The target is a transposase IS200-like domain-containing protein from the Terrabacteria group.

Target sequence: MTKPKFQGRYRVESTRLPNRNYAANGSYFVTICTSDRLHFFGDVITGNMQLSTIGEIAQQFWAEIPNHFAYTYTDIYVVMPNHVHGIIVIDRPTNVETHHGASLALADDEFNKFSPLKRNSLQAIINAYKSSVTRWCRKNGYEDFAWQPRFYDHIIRADGSLDRIREYIINNPIKWDKDKNNHTNLWM

Starting binder sequence: MLTKEEREILQAFNQKQIEVNKAKKAGDEEAKKKVLEAAKELVEESKDDPEAQQIAKSFLSLLEQ

Modelled complex:
């Protein structure tokens, strides 16, 4: 039963029936797009991604995600002209050893007061990343930069999908021109 | 989930991706060559862990683009 902190305001009702625990351990495929698909991050030249200044910041801040969130790691990622694809791994020890009797359910109670979903959920991680890039842009004269309001994500199943998604990410720059030539629909 | 070795490989290659892109933007072909050679050495050093080596090979192919 999801608490309605955002419930009635952000229309999550329509998407929340699948009870996805974004704080659960797992590898998450994430796609984050710029507003209006504008090419803020640079361009692909002959299959080679050439980063703009904003693109370098988007890359740098993505790589720094593990420095800001415990038990969080990056797998393969790519910065494209108008989006980022990446894999974020969340791998918390489920059994924290504040041993000497107290197993760790009680330690979790203390941290639950600080809203672990807010600090360590995929949503918190990606929102912090997006905000960091936006704030840097505003401070450095790139005031038109904006992300789309949300992001795409899904947890990667343990059925070989991880390798397939890595391959998809790796091949994004080479396939960029084909995608631009086939913009007859929006698909997810 | 990822093993410790897989995480270390990913961390090392994430740093190499930054270094390659910085060298490419600066036109510093010698720096780019050094990063790619270090990445190839890491692939060879991981040969006793096939899953970690697969990750390293995949990442190397991205860096070489």
């Amino acid at each position: 039963m999801t608490k309605p902190k955002f419930q009635g305001r952000y229309r999550v009702e329509s998407t929340r029936l699948p009870n996805r625990n974004y704080a659960a351990n797992g590898s998450y495929f994430v796609t984050i797009c710029t507003s209006d698909r504008l090419h803020f991050f640079g361009d692909v030249i002959t299959g080679n991604m050439q980063l703009s200044t904003i693109g370098e910041i988007a890359q740098q801040f993505w790589a720094e995600i593990p420095n800001h969130f415990a038990y969080t790691y990056t797998d393969i990622y790519v910065v494209m002209p108008n989006h980022v694809h990446g894999i974020i791994v969340i791998d918390r020890p489920t059994n924290v050893e504040t041993h000497h009797g107290a197993s760790l359910a009680l330690a979790d109670d203390e941290f639950n007061k600080f809203s672990p979903l807010k600090r360590n959920s995929l949503q918190a991680i990606i929102n912090a990343y997006k905000s960091s890039v936006t704030r840097w842009c505003r401070k450095n004269g790139y005031e038109d930069f904006a992300w789309q309001p949300r992001f795409y994500d899904h947890i990667i199943r343990a059925d070989g999908s991880l390798d397939r998604i890595r391959e998809y990410i790796i091949n994004n720059p080479i396939k960029w021109d084909k995608d631009k030539n086939n913009h007859t629909n929006l698909w997810m | 989930m990822l093993t410790k070795e897989e995480r270390e490989i990913l961390q090392a290659f994430n740093q190499k991706q930054i270094e390659v892109n910085k060298a490419k933007k600066a036109g510093d072909e010698e720096a780019k060559k050094k990063v790619l050679e270090a990445a190839k050495e890491l692939v060879e050093e991981s040969k006793d862990d096939p899953e970690a080596q697969q990750i390293a090979k995949s990442f190397l192919s991205l860096l070489e683009q």

All structures and binding effects described here come from computation, not from measurement.

## Design 1: T3S

What does T3S, in the binder's opening loop, do to the starting design?

Result: Predicted binding is weaker. Neither threonine nor serine holds a lasting contact with the target here, so there is no direct explanation. Further along, binder N14 gains a hydrogen bond to the backbone of target A63, while binder I18 leaves target Q59 and binder K24 loses its hydrogen bond to the backbone of target M49. T3 stays.

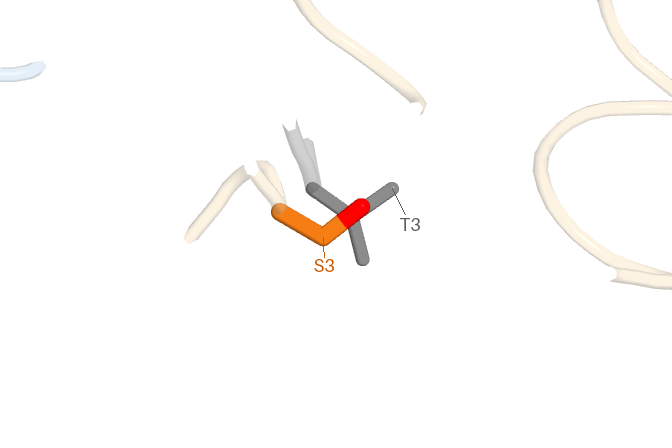
Binder substitution T3S, with the old side chain gray and the new one orange; target residues, blue in these close-ups, are too distant to appear here. The close-ups each come from a single predicted structure, whose polar contacts are dashed; only those that persist from model to model count as bonds in the text.

## Design 2: I55R and Q65F

How does the starting design respond to I55R in helix 3 together with Q65F at the binder's tail?

Result: Computed binding goes down sharply. Binder I55 lies against target R166. Arginine in its place forms a salt bridge with target D75, but also brings its positive charge close to R166. At the tail, Q65 hydrogen-bonds to target N48 and the backbone of I170 and touches I174, whereas phenylalanine only rests on P173. The binder also shifts. Charge repulsion and lost hydrogen bonds are both plausible costs, but cannot be separated. Neither substitution is kept.

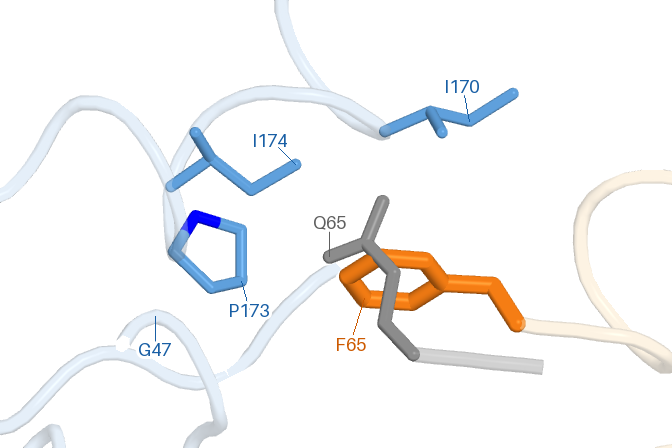
Binder substitution Q65F, with target G47, I170, P173 and I174.

## Design 3: I18A

What follows from shortening a helix 1 side chain with I18A?

Result: The substitution is predicted to impair binding greatly. Binder I18 rests against target Q59, while alanine makes no steady contact. Nearby, binder N21 also comes away from target L51. Isoleucine's nonpolar bulk probably helps seat helix 1 in a way a methyl group cannot, and I18 is retained.

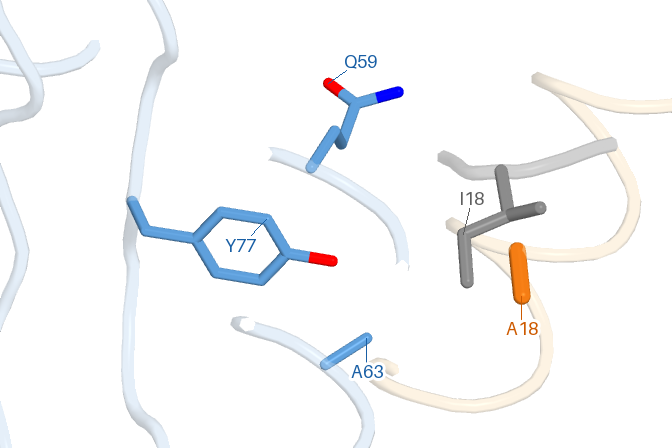
Binder substitution I18A, with target Q59, A63 and Y77.

## Design 4: K24S

Does K24S, late in helix 1, change predicted binding?

Result: Yes, predicted binding is weaker. Binder K24 donates hydrogen bonds to target N48 and the backbone of M49, and serine, likely too short to reach, replaces neither. The binder moves, and its I18 and N21 lose their packing against target Q59. The starting design remains the best design so far.

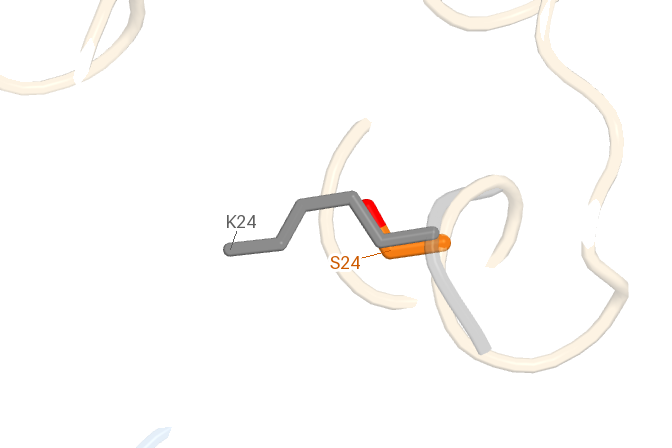
Binder substitution K24S, with the old binder overlaid on the new pose and no target residue near enough to draw.

## Design 5: F59L

What happens when F59L replaces an aromatic ring in the binder's helix 3?

Result: Computed binding goes up. Phenylalanine and leucine both sit against target I76, and the only contact change is that binder N21 stops packing against target Q59. The contacts therefore do not explain the gain, although the smaller leucine may fit more easily beside this strand. F59L is carried forward in the new best design so far.

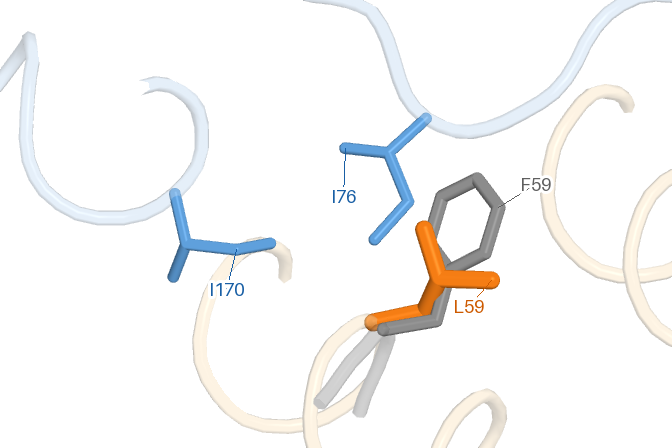
Binder substitution F59L, with target I76 and I170.

## Design 6: I18D and Q65L

With F59L in place, what is the effect of adding I18D and Q65L?

Result: Predicted binding is far weaker. The binder cannot be placed on the target with confidence, so no new contacts can be described. Aspartate puts a charge where nonpolar I18 meets target Q59, and leucine lacks the amide with which Q65 hydrogen-bonds to the backbone of target I170. I18A suggests that position 18 is sensitive, but either substitution could be responsible. Both are dropped.

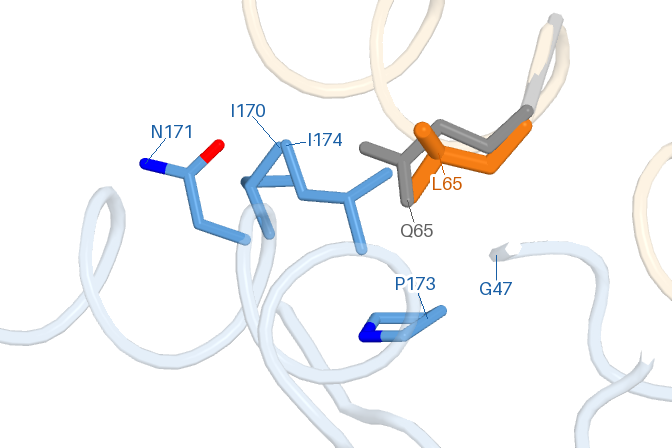
Binder substitution Q65L overlaid on the earlier design's pose, with target G47, I170, N171, P173 and I174.

## Design 7: N21L and S58Y

How does the F59L design fare with N21L in helix 1 and S58Y in helix 3?

Result: The pair is predicted to improve binding. Binder N21 touches target L51 and hydrogen-bonds to Q59, whereas leucine lies along E56, Q59 and Q60 of a target helix. These polar residues have carbon-rich stems that can accommodate a nonpolar neighbor. Binder S58 only grazes target I76 and I170, but tyrosine presses against both and hydrogen-bonds to the backbone of Y77. Its ring and hydroxyl seem well matched to a hydrophobic patch beside an available backbone group.

The binder settles into a new pose, in which its E6 forms a salt bridge with target R166 and its N14 and Q17 give up packing against Y77. Neither substitution is tested alone, so the credit belongs to the pair. Both join F59L in the best design so far.

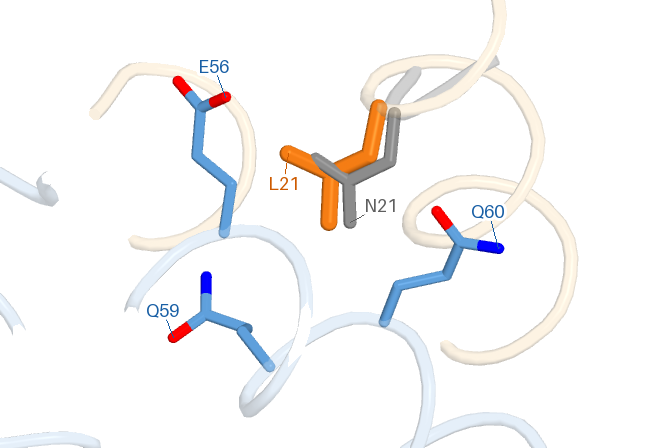
Binder substitution N21L, with the old binder overlaid on the new pose and target E56, Q59 and Q60 drawn.

## Design 8: L62Y

What does L62Y, near the end of helix 3, do to the best design so far?

Result: Computed binding falls steeply. Binder L62 now lies against target Y77. Tyrosine keeps that contact, reaches V78 and hydrogen-bonds to the Y77 backbone. However, the binder shifts, pulling its N14 from target A63 and its Q17 from target Q59. The larger ring may be hard to accommodate without disturbing the rest of the interface. L62 stays.

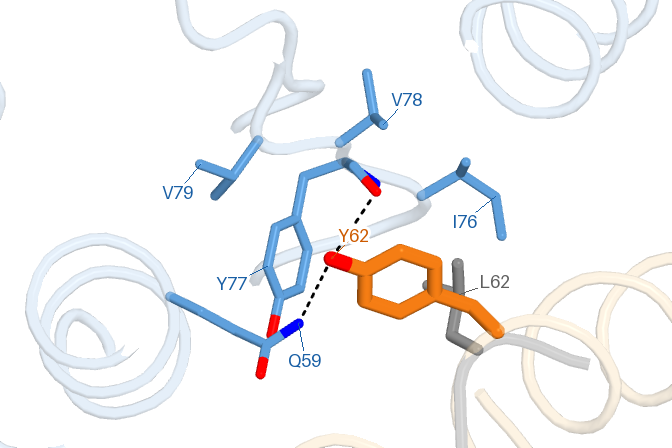
Binder substitution L62Y, with the old binder overlaid on the new pose and target Q59, I76, Y77, V78 and V79 drawn.

## Design 9: Q17V and L62Y

What if L62Y is combined with Q17V in helix 1?

Result: Predicted binding is much weaker than for the best design so far. Valine preserves the contacts of binder Q17 with target Q59 and A63. Tyrosine leaves target Y77 for Q59 and hydrogen-bonds to the backbone of V79. Binder Q65 loses its hold on target L51 and Q59, and binder E51 approaches the similarly negative target D163. Since L62Y is already costly alone, the effect of valine is unclear. Neither is adopted.

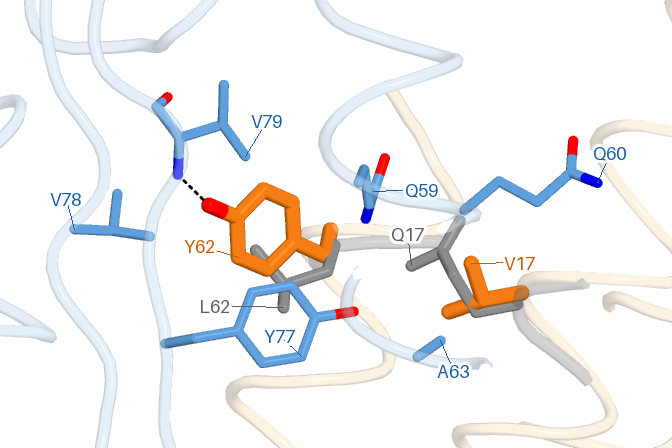
Binder substitutions L62Y and Q17V, with target Q59, Q60, A63, Y77, V78 and V79.

## Design 10: S61K

How does S61K, which adds a positive charge to helix 3, affect the design?

Result: Predicted binding is essentially unchanged. Binder S61 has no steady partner, and lysine merely brushes target N48. Binder Q17 gains a hydrogen bond to target Q59 without evident benefit. Position 61 probably lies far enough toward the edge to tolerate a long side chain. S61 is kept.

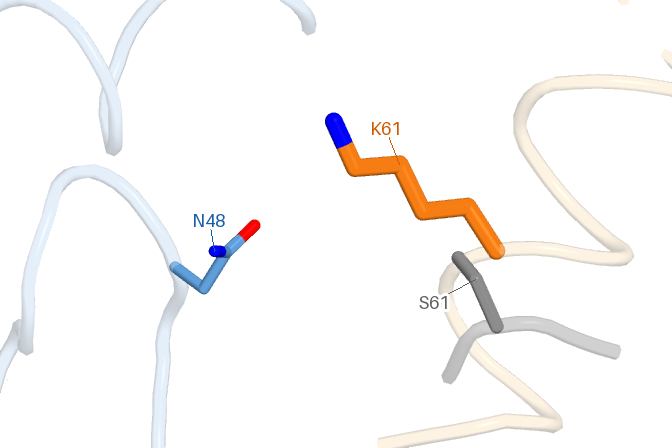
Binder substitution S61K, with target N48.

## Design 11: K25L

What comes of exchanging a charged helix 1 residue for a nonpolar one with K25L?

Result: The substitution is predicted to impair binding severely. In the current pose, binder K25 makes only glancing contact with target I57 and Q60, yet the leucine variant has no reliable placement on the target. Such light contacts do not account for the loss, though lysine's charge may suit the neighborhood of target E56. K25 remains.

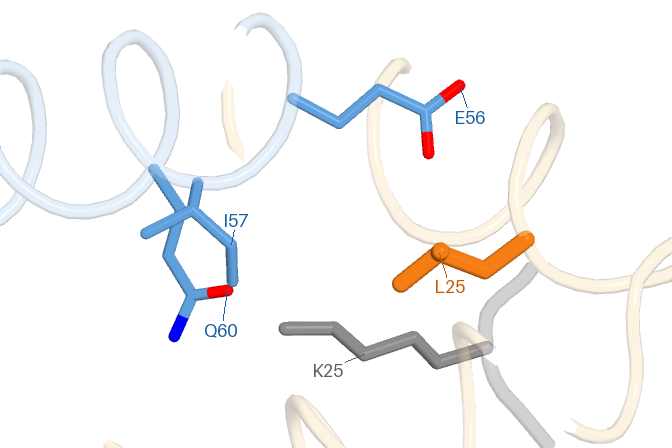
Binder substitution K25L, with target E56, I57 and Q60.

## Design 12: F13Y

Does adding a hydroxyl group through F13Y in helix 1 make a difference?

Result: Yes, computed binding goes down a long way. Neither ring makes a lasting contact with the target, so the cause is uncertain. Binder E51 comes close to target D163, which could add repulsion, and the hydroxyl might disturb the binder's own packing. F13Y is discarded.

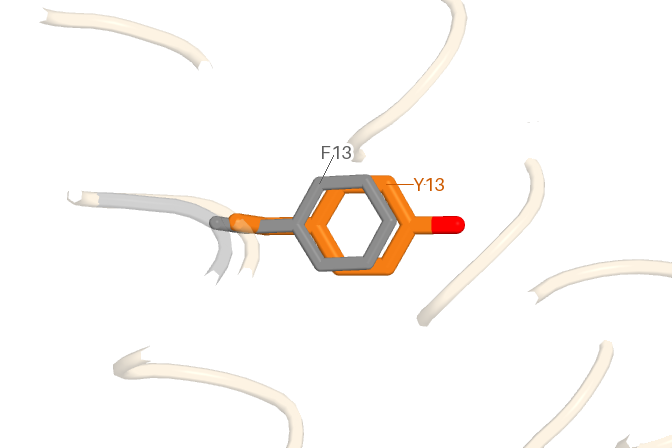
Binder substitution F13Y, with no target residue close enough to show.

## Design 13: Q65R

What is the effect of Q65R at the binder's last position?

Result: Predicted binding is far weaker. Binder Q65 nestles against target L51 and hydrogen-bonds to Q59, while arginine only skims M49, V78 and P173. Helix 1 also loses contacts with target A63 and Q59. Glutamine's neutral amide appears to suit this position, consistent with the paired designs containing Q65F or Q65L. Q65 is retained.

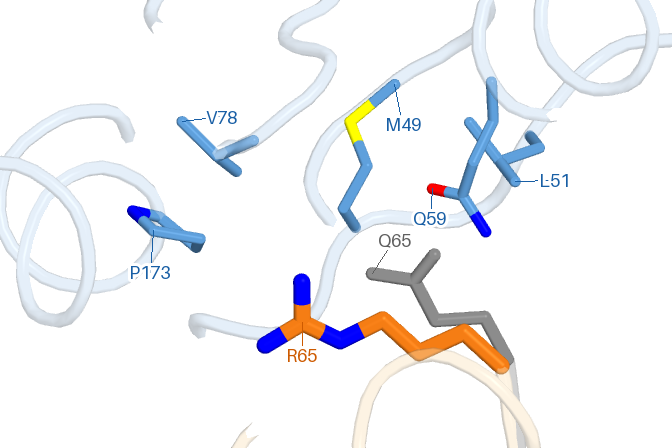
Binder substitution Q65R, with target M49, L51, Q59, V78 and P173.

## Design 14: I18E

How does the best design so far respond to I18E in helix 1?

Result: Computed binding drops sharply. Binder I18 now lies against target A63 and E64, and glutamate holds on to neither. Binder L21 also loses its packing with target Q59, as does binder K24 with target E56. A negative charge may be unwelcome near E64, but loss of nonpolar bulk is the explanation that also fits alanine and aspartate here. I18 stays.

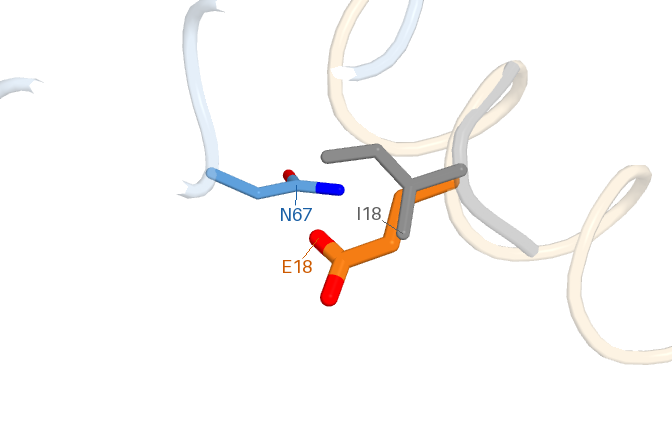
Binder substitution I18E, with the old binder overlaid on the new pose and target N67 drawn.

## Design 15: R7Y and L62M

What do R7Y in helix 1 and L62M in helix 3 do together?

Result: The pair is predicted to impair binding. Binder R7 lies against target Y73, hydrogen-bonds to it and forms a salt bridge with D91. Tyrosine keeps only the packing. Methionine preserves the contact of L62 with target Y77 and also reaches Q59. The lost polar interactions are a plausible cause, but neither substitution is isolated. Both are dropped.

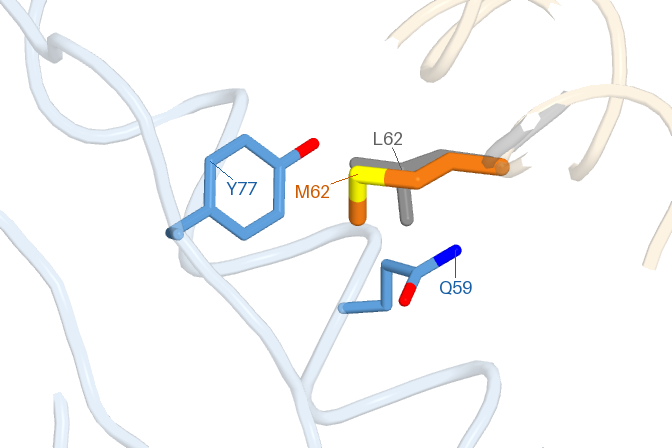
Binder substitution L62M, with target Q59 and Y77.

## What the target wants from a binder

Design 7, carrying N21L, S58Y and F59L, is the best overall, with much stronger predicted binding than the starting design and a confidently modelled interface.

Final binder sequence: MLTKEEREILQAFNQKQIEVLKAKKAGDEEAKKKVLEAAKELVEESKDDPEAQQIAKYLLSLLEQ

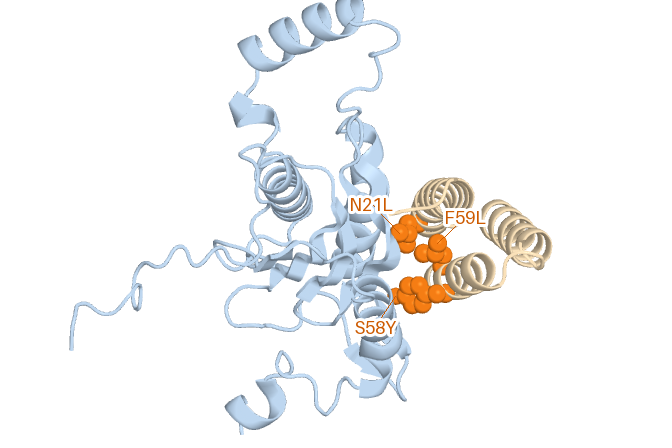
The whole final complex, with the target pale blue, the binder pale orange and side chains that differ from the start as orange spheres.

Along binder helix 1, the predictions favor sizeable nonpolar side chains facing the target helix: I18 against A63 and E64, and L21 against E56, Q59 and Q60. Polar and charged residues surround them. Binder E6, R7 and K24 form salt bridges with target R166, D91 and E56 respectively, and binder N14 hydrogen-bonds to target T74 and the backbone of A63.

In helix 3, they favor Y58, introduced together with L21, covering target I76 and I170 and hydrogen-bonding to the Y77 backbone. Leucine is preferred to phenylalanine at binder position 59, and to tyrosine at position 62, beside target Y77. At the tail, glutamine suits the site at target L51 and Q59, while position 61 accepts serine or lysine.

The predictions argue against a small or acidic residue at binder position 18, serine at 24, tyrosine at 62 and arginine at 65, and more tentatively against bringing like charges near target R166 or D163. They also favor keeping binder T3, F13 and K25, even though these make little or no contact with the target.